# Fitting an antibody to an acidic helical surface of a DUF2249 protein

This site asks a binder to handle two kinds of chemistry at once. Its helices and an adjoining loop carry glutamates and an aspartate, which are costly to strip of water without a polar partner, alongside leucines, prolines and an isoleucine, which favor burial. The target is a DUF2249 domain-containing protein from Pseudomonadota, and the binder is an antibody Fv.

Target sequence: MNAGTPHIHHIDVRGLEPPEPLERVLDALETLPASDHLCMLIEREPRPLYRILAHNGYGHSTTVLPDYQYEVRIWRRAPDA

Starting design: VH: QVQLQESGPGLVKPSETLSLTCTVSGFPVGMHSLHWVRQAPGKGLEWLGVIDYMFDTDYNTPFTSRLTISVDTSKNQFSLKLSSVTAADTAVYYCARLGYSRTPHWGQGTLVTVSS VL: EIVLTQSPDFQSVTPKEKVTITCRASQSLRKYLHWYQQKPDQSPKLLIKHISTLESGIPSRFSGSGSGTDFTLTINSLEAEDAATYYCQQSGGYPWTFGQGTKLEIK

Folding the sequences together gives this model.
């Protein structure tokens, strides 16, 4: 195991209708190892997801891609001190 | 591992309020849509309602005036209250995590009898 | 409300035979038709989601088909353990609904 380099899991939810993209990403997070990141490819900005992530201790970053696509990287935040 | 378990009184008097709690483990209640389904003895499954991750609810039409589903995130629980019960509300009540594509998870069910 | 009507209500079947259960919806559904199995004193168990997608761990003798308003669950070589009540269920619109159920018994 290489320490300090997170493994990135990828899901592609383009073509799925709401609420399936949200359902799929939340299911993936349920099994995501604490040291790993999830990267989601989606064709709308998933604004409802961001509140859910923040309330449950996840960070995210969103990259806007060409052709109205979005890449959202999600990780578990370290506990507050 | 995902687990749901119903709890509450097994006997309720007519005209009173049926109150059940579903205790959830393996996931936070605030991250999923959560459902109640019931089954009268010898009868089919009846969907009662849902509370989603935004805490919005949808109830089956016959129950809109009597049913309340709520969440307690601090206890990782969600609950059902059904007011003004009659013998017709005698059933096994299930809590469940259901979805559009996901693997469903059901509680074991709890029998509630409405009787004087 | 989307009403699901199953046929038959009850069927007594010999092992190894093919069983067909139908579900008719009062409105056109896209893919949001699912099939559950329920044995006595047990919680419902998902068999098939989205008309024809077999859930993980379900034997391949189970299959689903259909479109629009007409859907079918098929058991292609009935085994004794398949004695149960079967429900179709829709998630295409709230309120979600179940069919009235089809009870299968083994002769």
């Amino acid at each position: 195991m290489n320490a300090g380099t997170p493994h990135i899991h990828h899901i592609d939810v383009r073509g799925l209708e709401p609420p399936e993209p949200l359902e799929r990403v939340l299911d993936a997070l349920e099994t995501l190892p604490a040291s790993d990141h999830l990267c989601m490819l989606i064709e709308r900005e998933p604004r409802p997801l961001y509140r859910i992530l923040a309330h449950n201790g996840y960070g995210h970053s969103t990259t806007v891609l060409p052709d109205y696509q979005y890449e959202v990287r999600i990780w578990r935040r370290a506990p507050d001190a | 591992q995902v687990q749901l378990q119903e709890s509450g009184p097994g006997l309720v008097k007519p005209s009173e309020t049926l109150s059940l709690t579903c205790t959830v483990s393996g996931f936070p209640v605030g991250m999923h849509s959560l459902h109640w389904v019931r089954q009268a003895p010898g009868k089919g499954l009846e969907w009662l309602g849902v509370i989603d991750y935004m805490f919005d609810t949808d109830y089956n039409t016959p129950f809109t005036s009597r049913l309340t589903i709520s969440v307690d995130t601090s206890k990782n629980q969600f609950s059902l209250k059904l007011s003004s019960v009659t013998a017709a509300d005698t059933a096994v009540y299930y809590c469940a995590r259901l979805g559009y594509s996901r693997t469903p998870h059901w509680g074991q069910g709890t029998l509630v009898t409405v009787s004087s | 409300e989307i009403v699901l009507t199953q046929s038959p209500d009850f069927q007594s079947v010999t092992p190894k035979e093919k069983v067909t259960i139908t579900c008719r919806a009062s409105q056109s559904l896209r893919k949001y038709l699912h099939w559950y199995q329920q044995k006595p004193d047990q919680s419902p168990k998902l068999l098939i989601k989205h008309i024809s997608t077999l859930e993980s761990g379900i034997p391949s003798r189970f299959s689903g088909s259909g479109s629009g308003t007409d859907f079918t669950l098929t058991i292609n070589s009935l085994e004794a353990e398949d004695a149960a009540t079967y429900y179709c269920q829709q998630s295409g619109g709230y309120p979600w609904t179940f069919g009235q159920g089809t009870k299968l018994e083994i002769k």

Every structure and outcome here reflects how a prediction model sees the interface, and none comes from an experiment. Binder residues carry H: for the heavy chain or L: for the light chain, and target residues have no prefix. Numbering runs sequentially along each chain, without an antibody numbering scheme.

At the start, CDR-H1 lies against L26, L29, E30, N56 and Y58, and CDR-H2 covers L22, R51 and I52. CDR-H3 meets P19 and the acidic E20, E23, D27 and E30, while CDR-L1 reaches E17 and E20. Each step makes one or more swaps in the parent, the best design so far, and is judged against it.

## 1. H:G99L

H:G99L gives a large predicted loss, so the parent stays. The glycine, in CDR-H3, only grazes E23. With leucine there, the model cannot place the binder with confidence, which leaves no new contacts to interpret. The loop may need glycine's small size or backbone freedom.

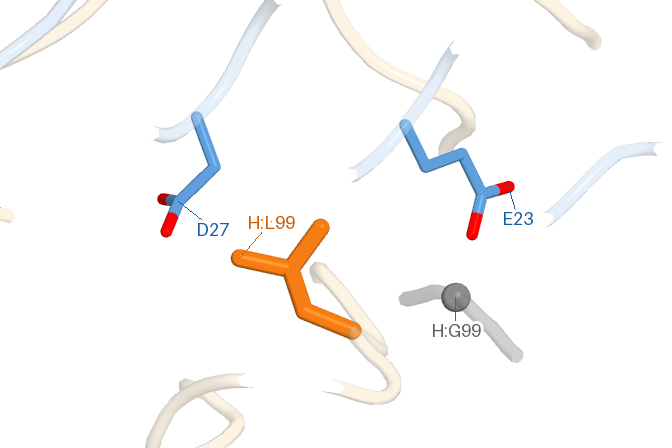
H:G99L is shown with the old side chain in gray, the new one in orange, and target residues E23 and D27 in blue. Here and below, any dashes link polar atoms that lie close in one sampled model; a bond that most other predictions lack is treated as absent in the text.

## 2. H:G30F

H:G30F is a predicted loss and is dropped. In CDR-H1, the glycine brushes I52 and N56, whereas phenylalanine rests against N56. The added contact does not pay, perhaps because a large nonpolar ring offers little to a polar amide.

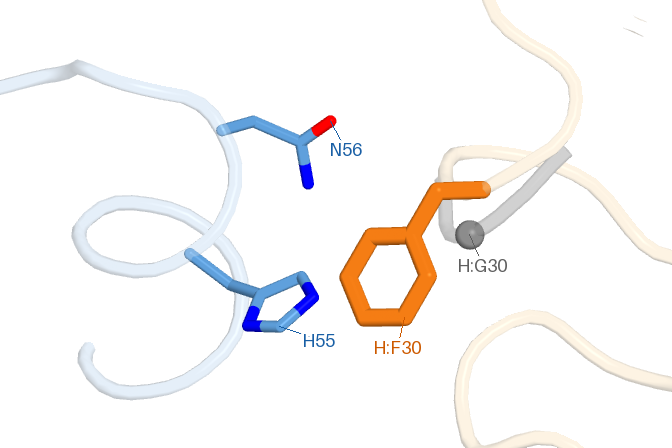
H:G30F is shown beside target residues H55 and N56.

## 3. H:S101Y

H:S101Y brings a large predicted gain and becomes the parent. The serine in CDR-H3 hydrogen-bonds to E20. Tyrosine instead lies across P19 and E20, keeping the backbone hydrogen bond to E23. Aromatic rings often sit well against proline, which plausibly contributes here.

Farther away, H:M31 and H:Y53 gain contact with L26, and H:H32 with E30. The salt bridges from H:R97 to E30 and from L:K31 to E20 disappear, so neither seems essential.

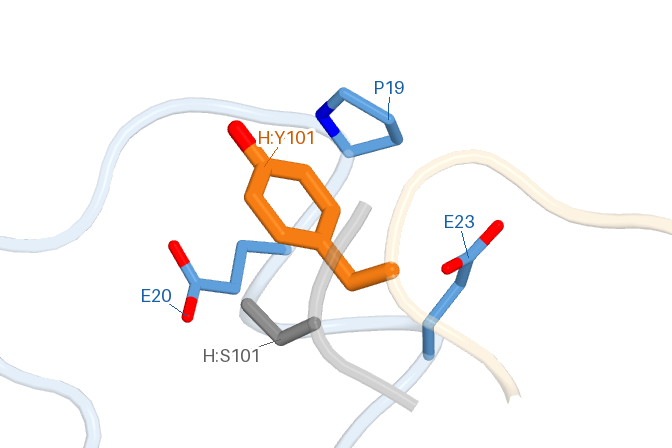
H:S101Y is shown with target residues P19, E20 and E23.

## 4. H:F27Y, H:Y101F and H:R102F

Together, H:F27Y, H:Y101F and H:R102F produce a large predicted loss, and none is kept. H:Y27 makes fuller contact with E30 than the phenylalanine does. The ring at H:101 shifts from P19 and E20 to E20 and E23. H:F102 still lies against E23 and D27 but lacks arginine's salt bridges to D27 and E30, and H:H32 loses its hydrogen bond to E30.

Covering carboxylates with a nonpolar ring is a likely cost, though the swaps cannot be separated. The salt bridges lost in step 3 return without rescuing the design.

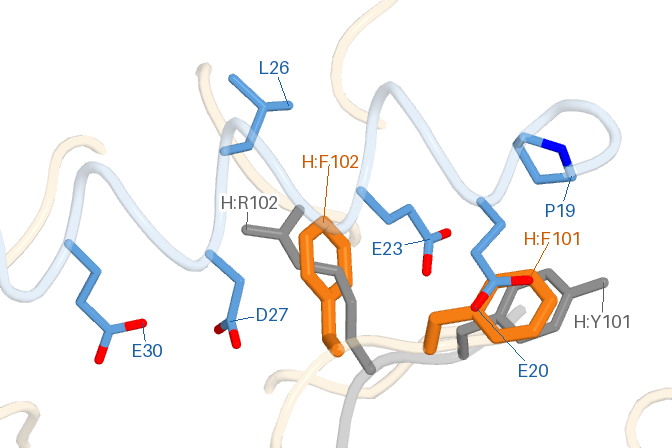
H:R102F and H:Y101F are shown with target residues including P19, E20, E23, D27 and E30.

## 5. H:F55W and H:G99S

A large predicted loss follows H:F55W with H:G99S, and the parent stands. In CDR-H2, H:F55 skims H55 of the target, while tryptophan finds no lasting contact. Serine at H:99 stays as marginal to E23 as glycine. These small contact changes do not explain the result. It fits a need for glycine at H:99, but the tryptophan may share the blame.

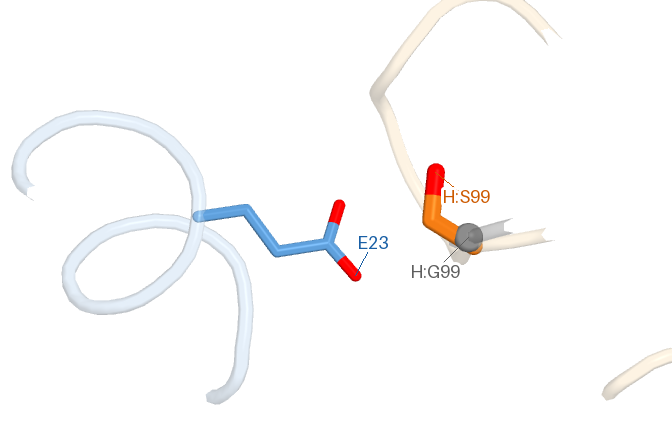
H:G99S is shown next to target residue E23.

## 6. H:G30S and H:H32F

Pairing H:G30S with H:H32F causes a large predicted loss, so both are discarded. In the current parent, H:G30 hydrogen-bonds to N56 through the backbone, and serine also bonds to N56. The bigger change is at H:32, where histidine both touches and hydrogen-bonds to E30, and phenylalanine hardly reaches it. Phenylalanine has no side-chain donor for a carboxylate, which makes it the likelier culprit, although it is not tested alone.

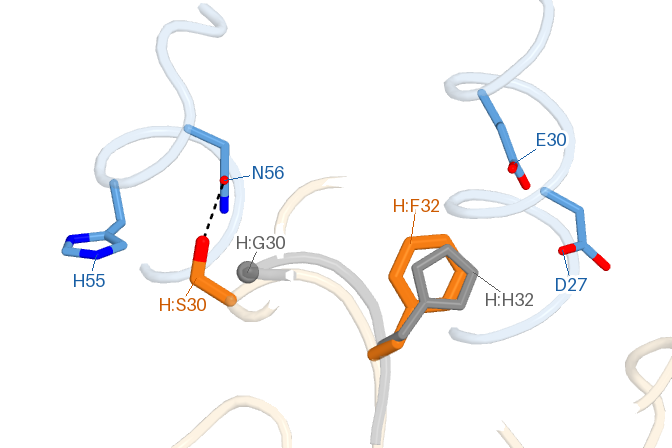
H:G30S and H:H32F are shown with target residues D27, E30, H55 and N56.

## 7. H:G30T, H:Y100R and L:K31H

H:G30T, H:Y100R and L:K31H leave the prediction about level, and the parent is retained. Threonine hydrogen-bonds to N56 and leans on the target's H55. Arginine at H:100 preserves the P19 contact and the backbone bond to E23, but gives up tyrosine's packing against E23. Neither residue at L:31 holds a steady contact. Elsewhere, H:M31 leaves L26 and H:H32 packs less closely with E30. The swaps may each be harmless, or their effects may cancel.

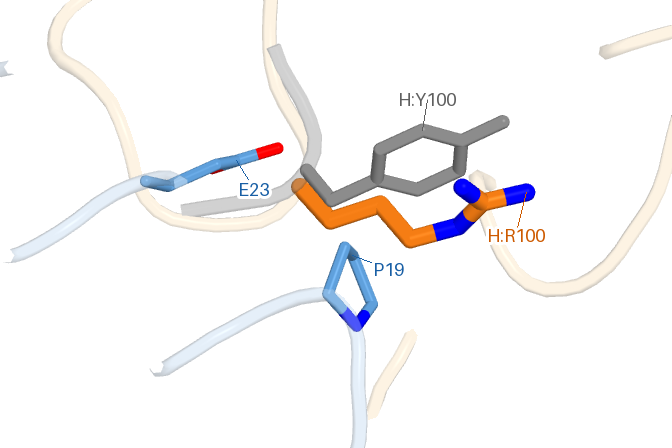
H:Y100R is shown with target residues P19 and E23.

## 8. H:Y101N and H:R102N

With H:Y101N and H:R102N, the result is a large predicted loss, and neither carries forward. H:N101 keeps the backbone bond to E23 but no longer covers P19 and E20. H:N102 hydrogen-bonds to D27, in place of arginine's salt bridges and its backbone bond to E23. CDR-H1 also loosens at L26, E30 and N56.

Polar contacts return between the light chain and E20, and between H:R97 and E30. They appear to be poor compensation for removing both a ring and a charge from CDR-H3.

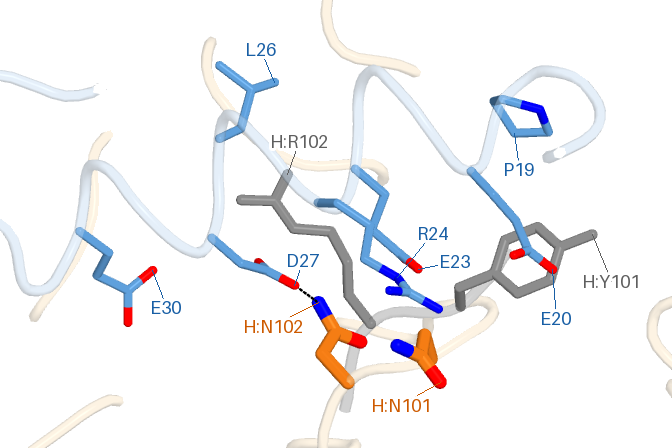
H:R102N and H:Y101N are shown with target residues including P19, E20, E23, D27 and E30.

## 9. H:P28S and H:M31L

H:P28S with H:M31L earns a predicted gain, and both enter the parent. Proline has only glancing contact with E30 and N56, while serine makes a backbone hydrogen bond to E30. Replacing proline frees a backbone NH, a plausible source of that bond.

At H:31, methionine spans L26, L29 and N56, and the shorter, branched leucine settles against E30 and N56. H:R102 loses its salt bridge to E30 but keeps the one to D27. Either swap, or both, could account for the gain.

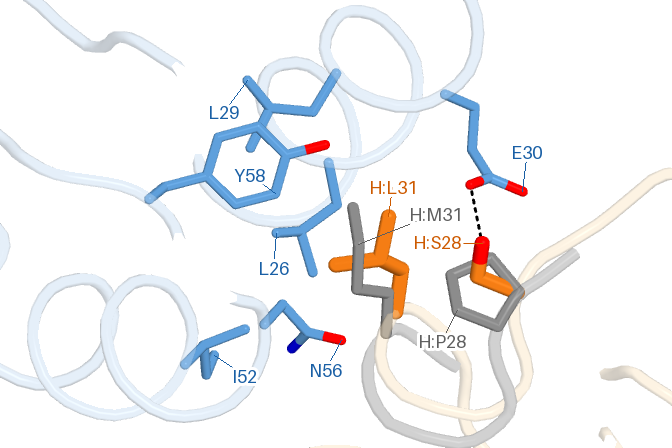
H:M31L and H:P28S are shown with target residues including L26, L29, E30 and N56.

## 10. H:Y53F

H:Y53F registers a predicted loss, so tyrosine stays. Both rings sit on the hydrophobic patch formed by L22, L26 and I52, and the contacts do not explain the difference. The prediction prefers the hydroxyl even though it has no evident partner on the target in this parent.

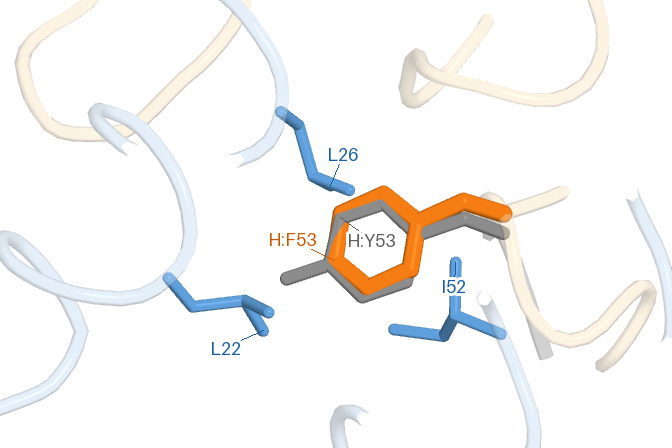
H:Y53F is shown with target residues L22, L26 and I52.

## 11. H:R102Q

For H:R102Q the outcome is a predicted loss, and the parent is unchanged. Glutamine reproduces arginine's backbone bond to E23 and its contact with E23 and D27, but the salt bridge to D27 becomes a hydrogen bond from a neutral amide. Since little else changes, this swap suggests that the positive charge itself is useful.

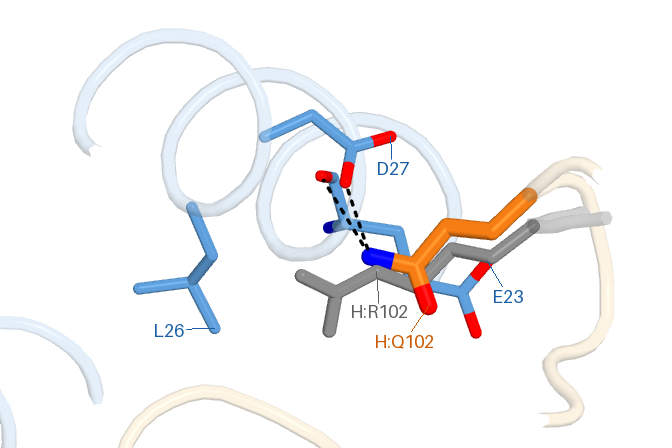
H:R102Q is shown with target residues E23, L26 and D27.

## 12. H:G30L and H:Y100K

H:G30L plus H:Y100K is roughly a predicted tie and is not adopted. Leucine gives up the backbone bond to N56, while H:Y53 gains backbone bonds to the target's H55 and N56, and H:L31 reaches L29. These changes may offset each other.

Lysine at H:100 behaves like the arginine of step 7, holding P19 and the backbone bond to E23. Both cases suggest that a long aliphatic stem can stand in for this ring, with no evident reward for the added charge.

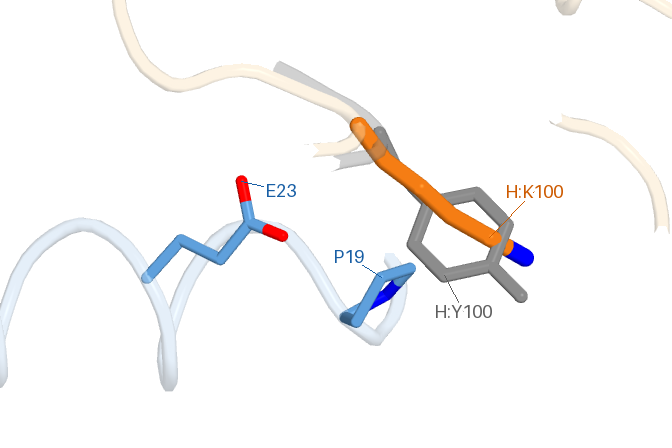
H:Y100K is shown with target residues P19 and E23.

## 13. H:R102N

On its own, H:R102N leads to a large predicted loss and is rejected. Asparagine keeps the E23 contacts and hydrogen-bonds to D27, but loses both the salt bridge and the packing against D27. A new contact between H:F55 and the target's H55 does not make up for it. Asparagine fares worse than the longer glutamine in the same parent, so reach probably matters as well as charge.

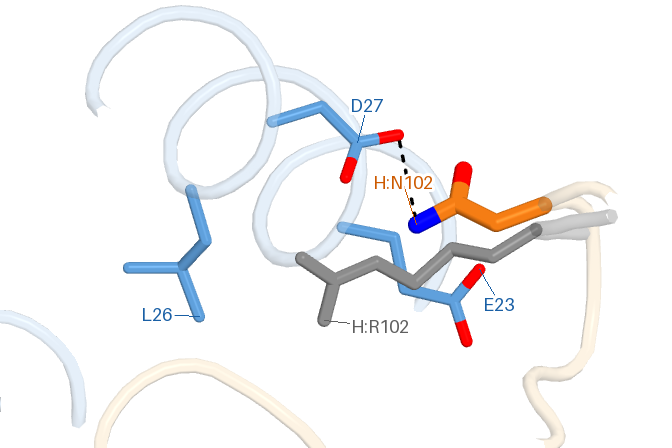
H:R102N is shown with target residues E23, L26 and D27.

## 14. H:G99M

H:G99M results in a large predicted loss, and glycine remains. Methionine makes fuller contact with E23, but its neighbors suffer: H:Y100 stops packing against E23, and H:R102 stops packing against D27 and comes near the like-charged R24. L:K31 gains a salt bridge to E17. Leucine, serine and methionine at H:99 all appear in large losses, which suggests that even a small side chain here disturbs CDR-H3.

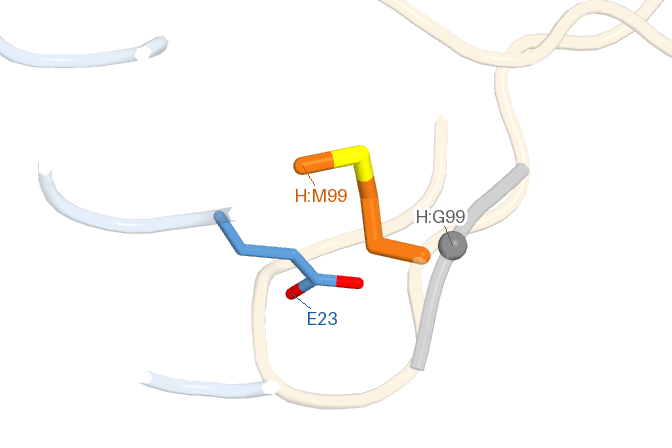
H:G99M is shown beside target residue E23.

## 15. H:M54L, H:T103D and L:G93D

H:M54L, H:T103D and L:G93D deliver a predicted gain, and all are kept. Methionine at H:54 touches P48, R51 and I52. Leucine holds just R51 and I52, and the neighboring H:F55 now rests on the target's H55. Neither H:103 nor L:93 has a steady target contact before or after. CDR-H2 may seat better, but the aspartates could act indirectly, so no single swap can claim the gain.

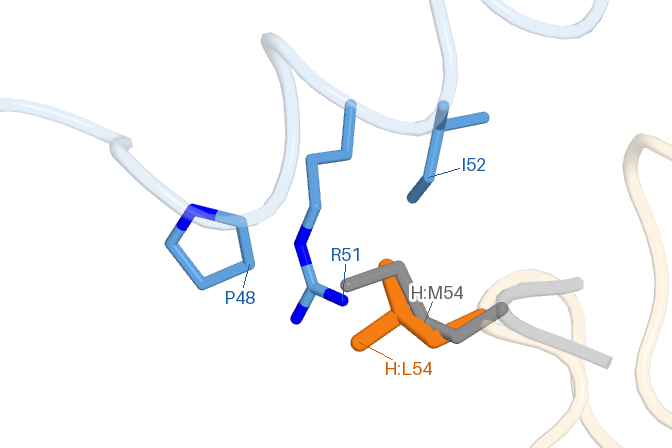
H:M54L is shown with target residues P48, R51 and I52.

## The final design

The best design carries H:P28S, H:M31L, H:M54L, H:S101Y, H:T103D and L:G93D. It is a large predicted gain over the start, and its interface is modelled with confidence.

Final sequence: VH: QVQLQESGPGLVKPSETLSLTCTVSGFSVGLHSLHWVRQAPGKGLEWLGVIDYLFDTDYNTPFTSRLTISVDTSKNQFSLKLSSVTAADTAVYYCARLGYYRDPHWGQGTLVTVSS VL: EIVLTQSPDFQSVTPKEKVTITCRASQSLRKYLHWYQQKPDQSPKLLIKHISTLESGIPSRFSGSGSGTDFTLTINSLEAEDAATYYCQQSGDYPWTFGQGTKLEIK

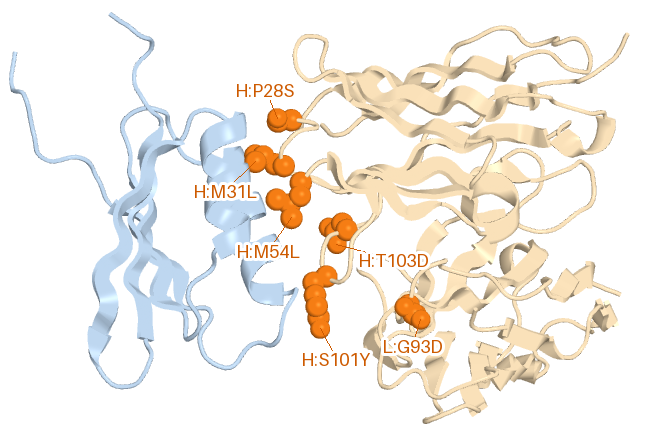
The whole final complex is shown with the target in pale blue, the binder in pale orange, and the side chains that differ from the start as orange spheres.

## What this target wants

The predictions favor an interface carried by the heavy chain. In CDR-H3, that means glycine at H:99, backbone hydrogen bonds to E23 from H:100 through H:102, tyrosine at H:101 over P19 and E20, and a long, positive arginine at H:102 for D27. H:100 seems more permissive, accepting arginine or lysine alongside other swaps.

In CDR-H2, they favor tyrosine at H:53 on L22, L26 and I52, with nonpolar residues at H:54 and H:55 along R51, I52 and the target's H55. In CDR-H1, they favor hydrogen bonds to E30 from H:H32 and the H:S28 backbone, with H:G30 and H:L31 against N56, though much of this evidence comes from combined swaps.

The predictions argue against a side chain at H:99, a neutral or short residue at H:102, and phenylalanine at H:30, H:53 or, less certainly, H:32. They also give little reason to chase every possible salt bridge, since those from H:R97 and L:K31 recur in losing designs. On this acidic surface, positive charge appears most useful where it reaches D27 and leaves the surrounding packing intact.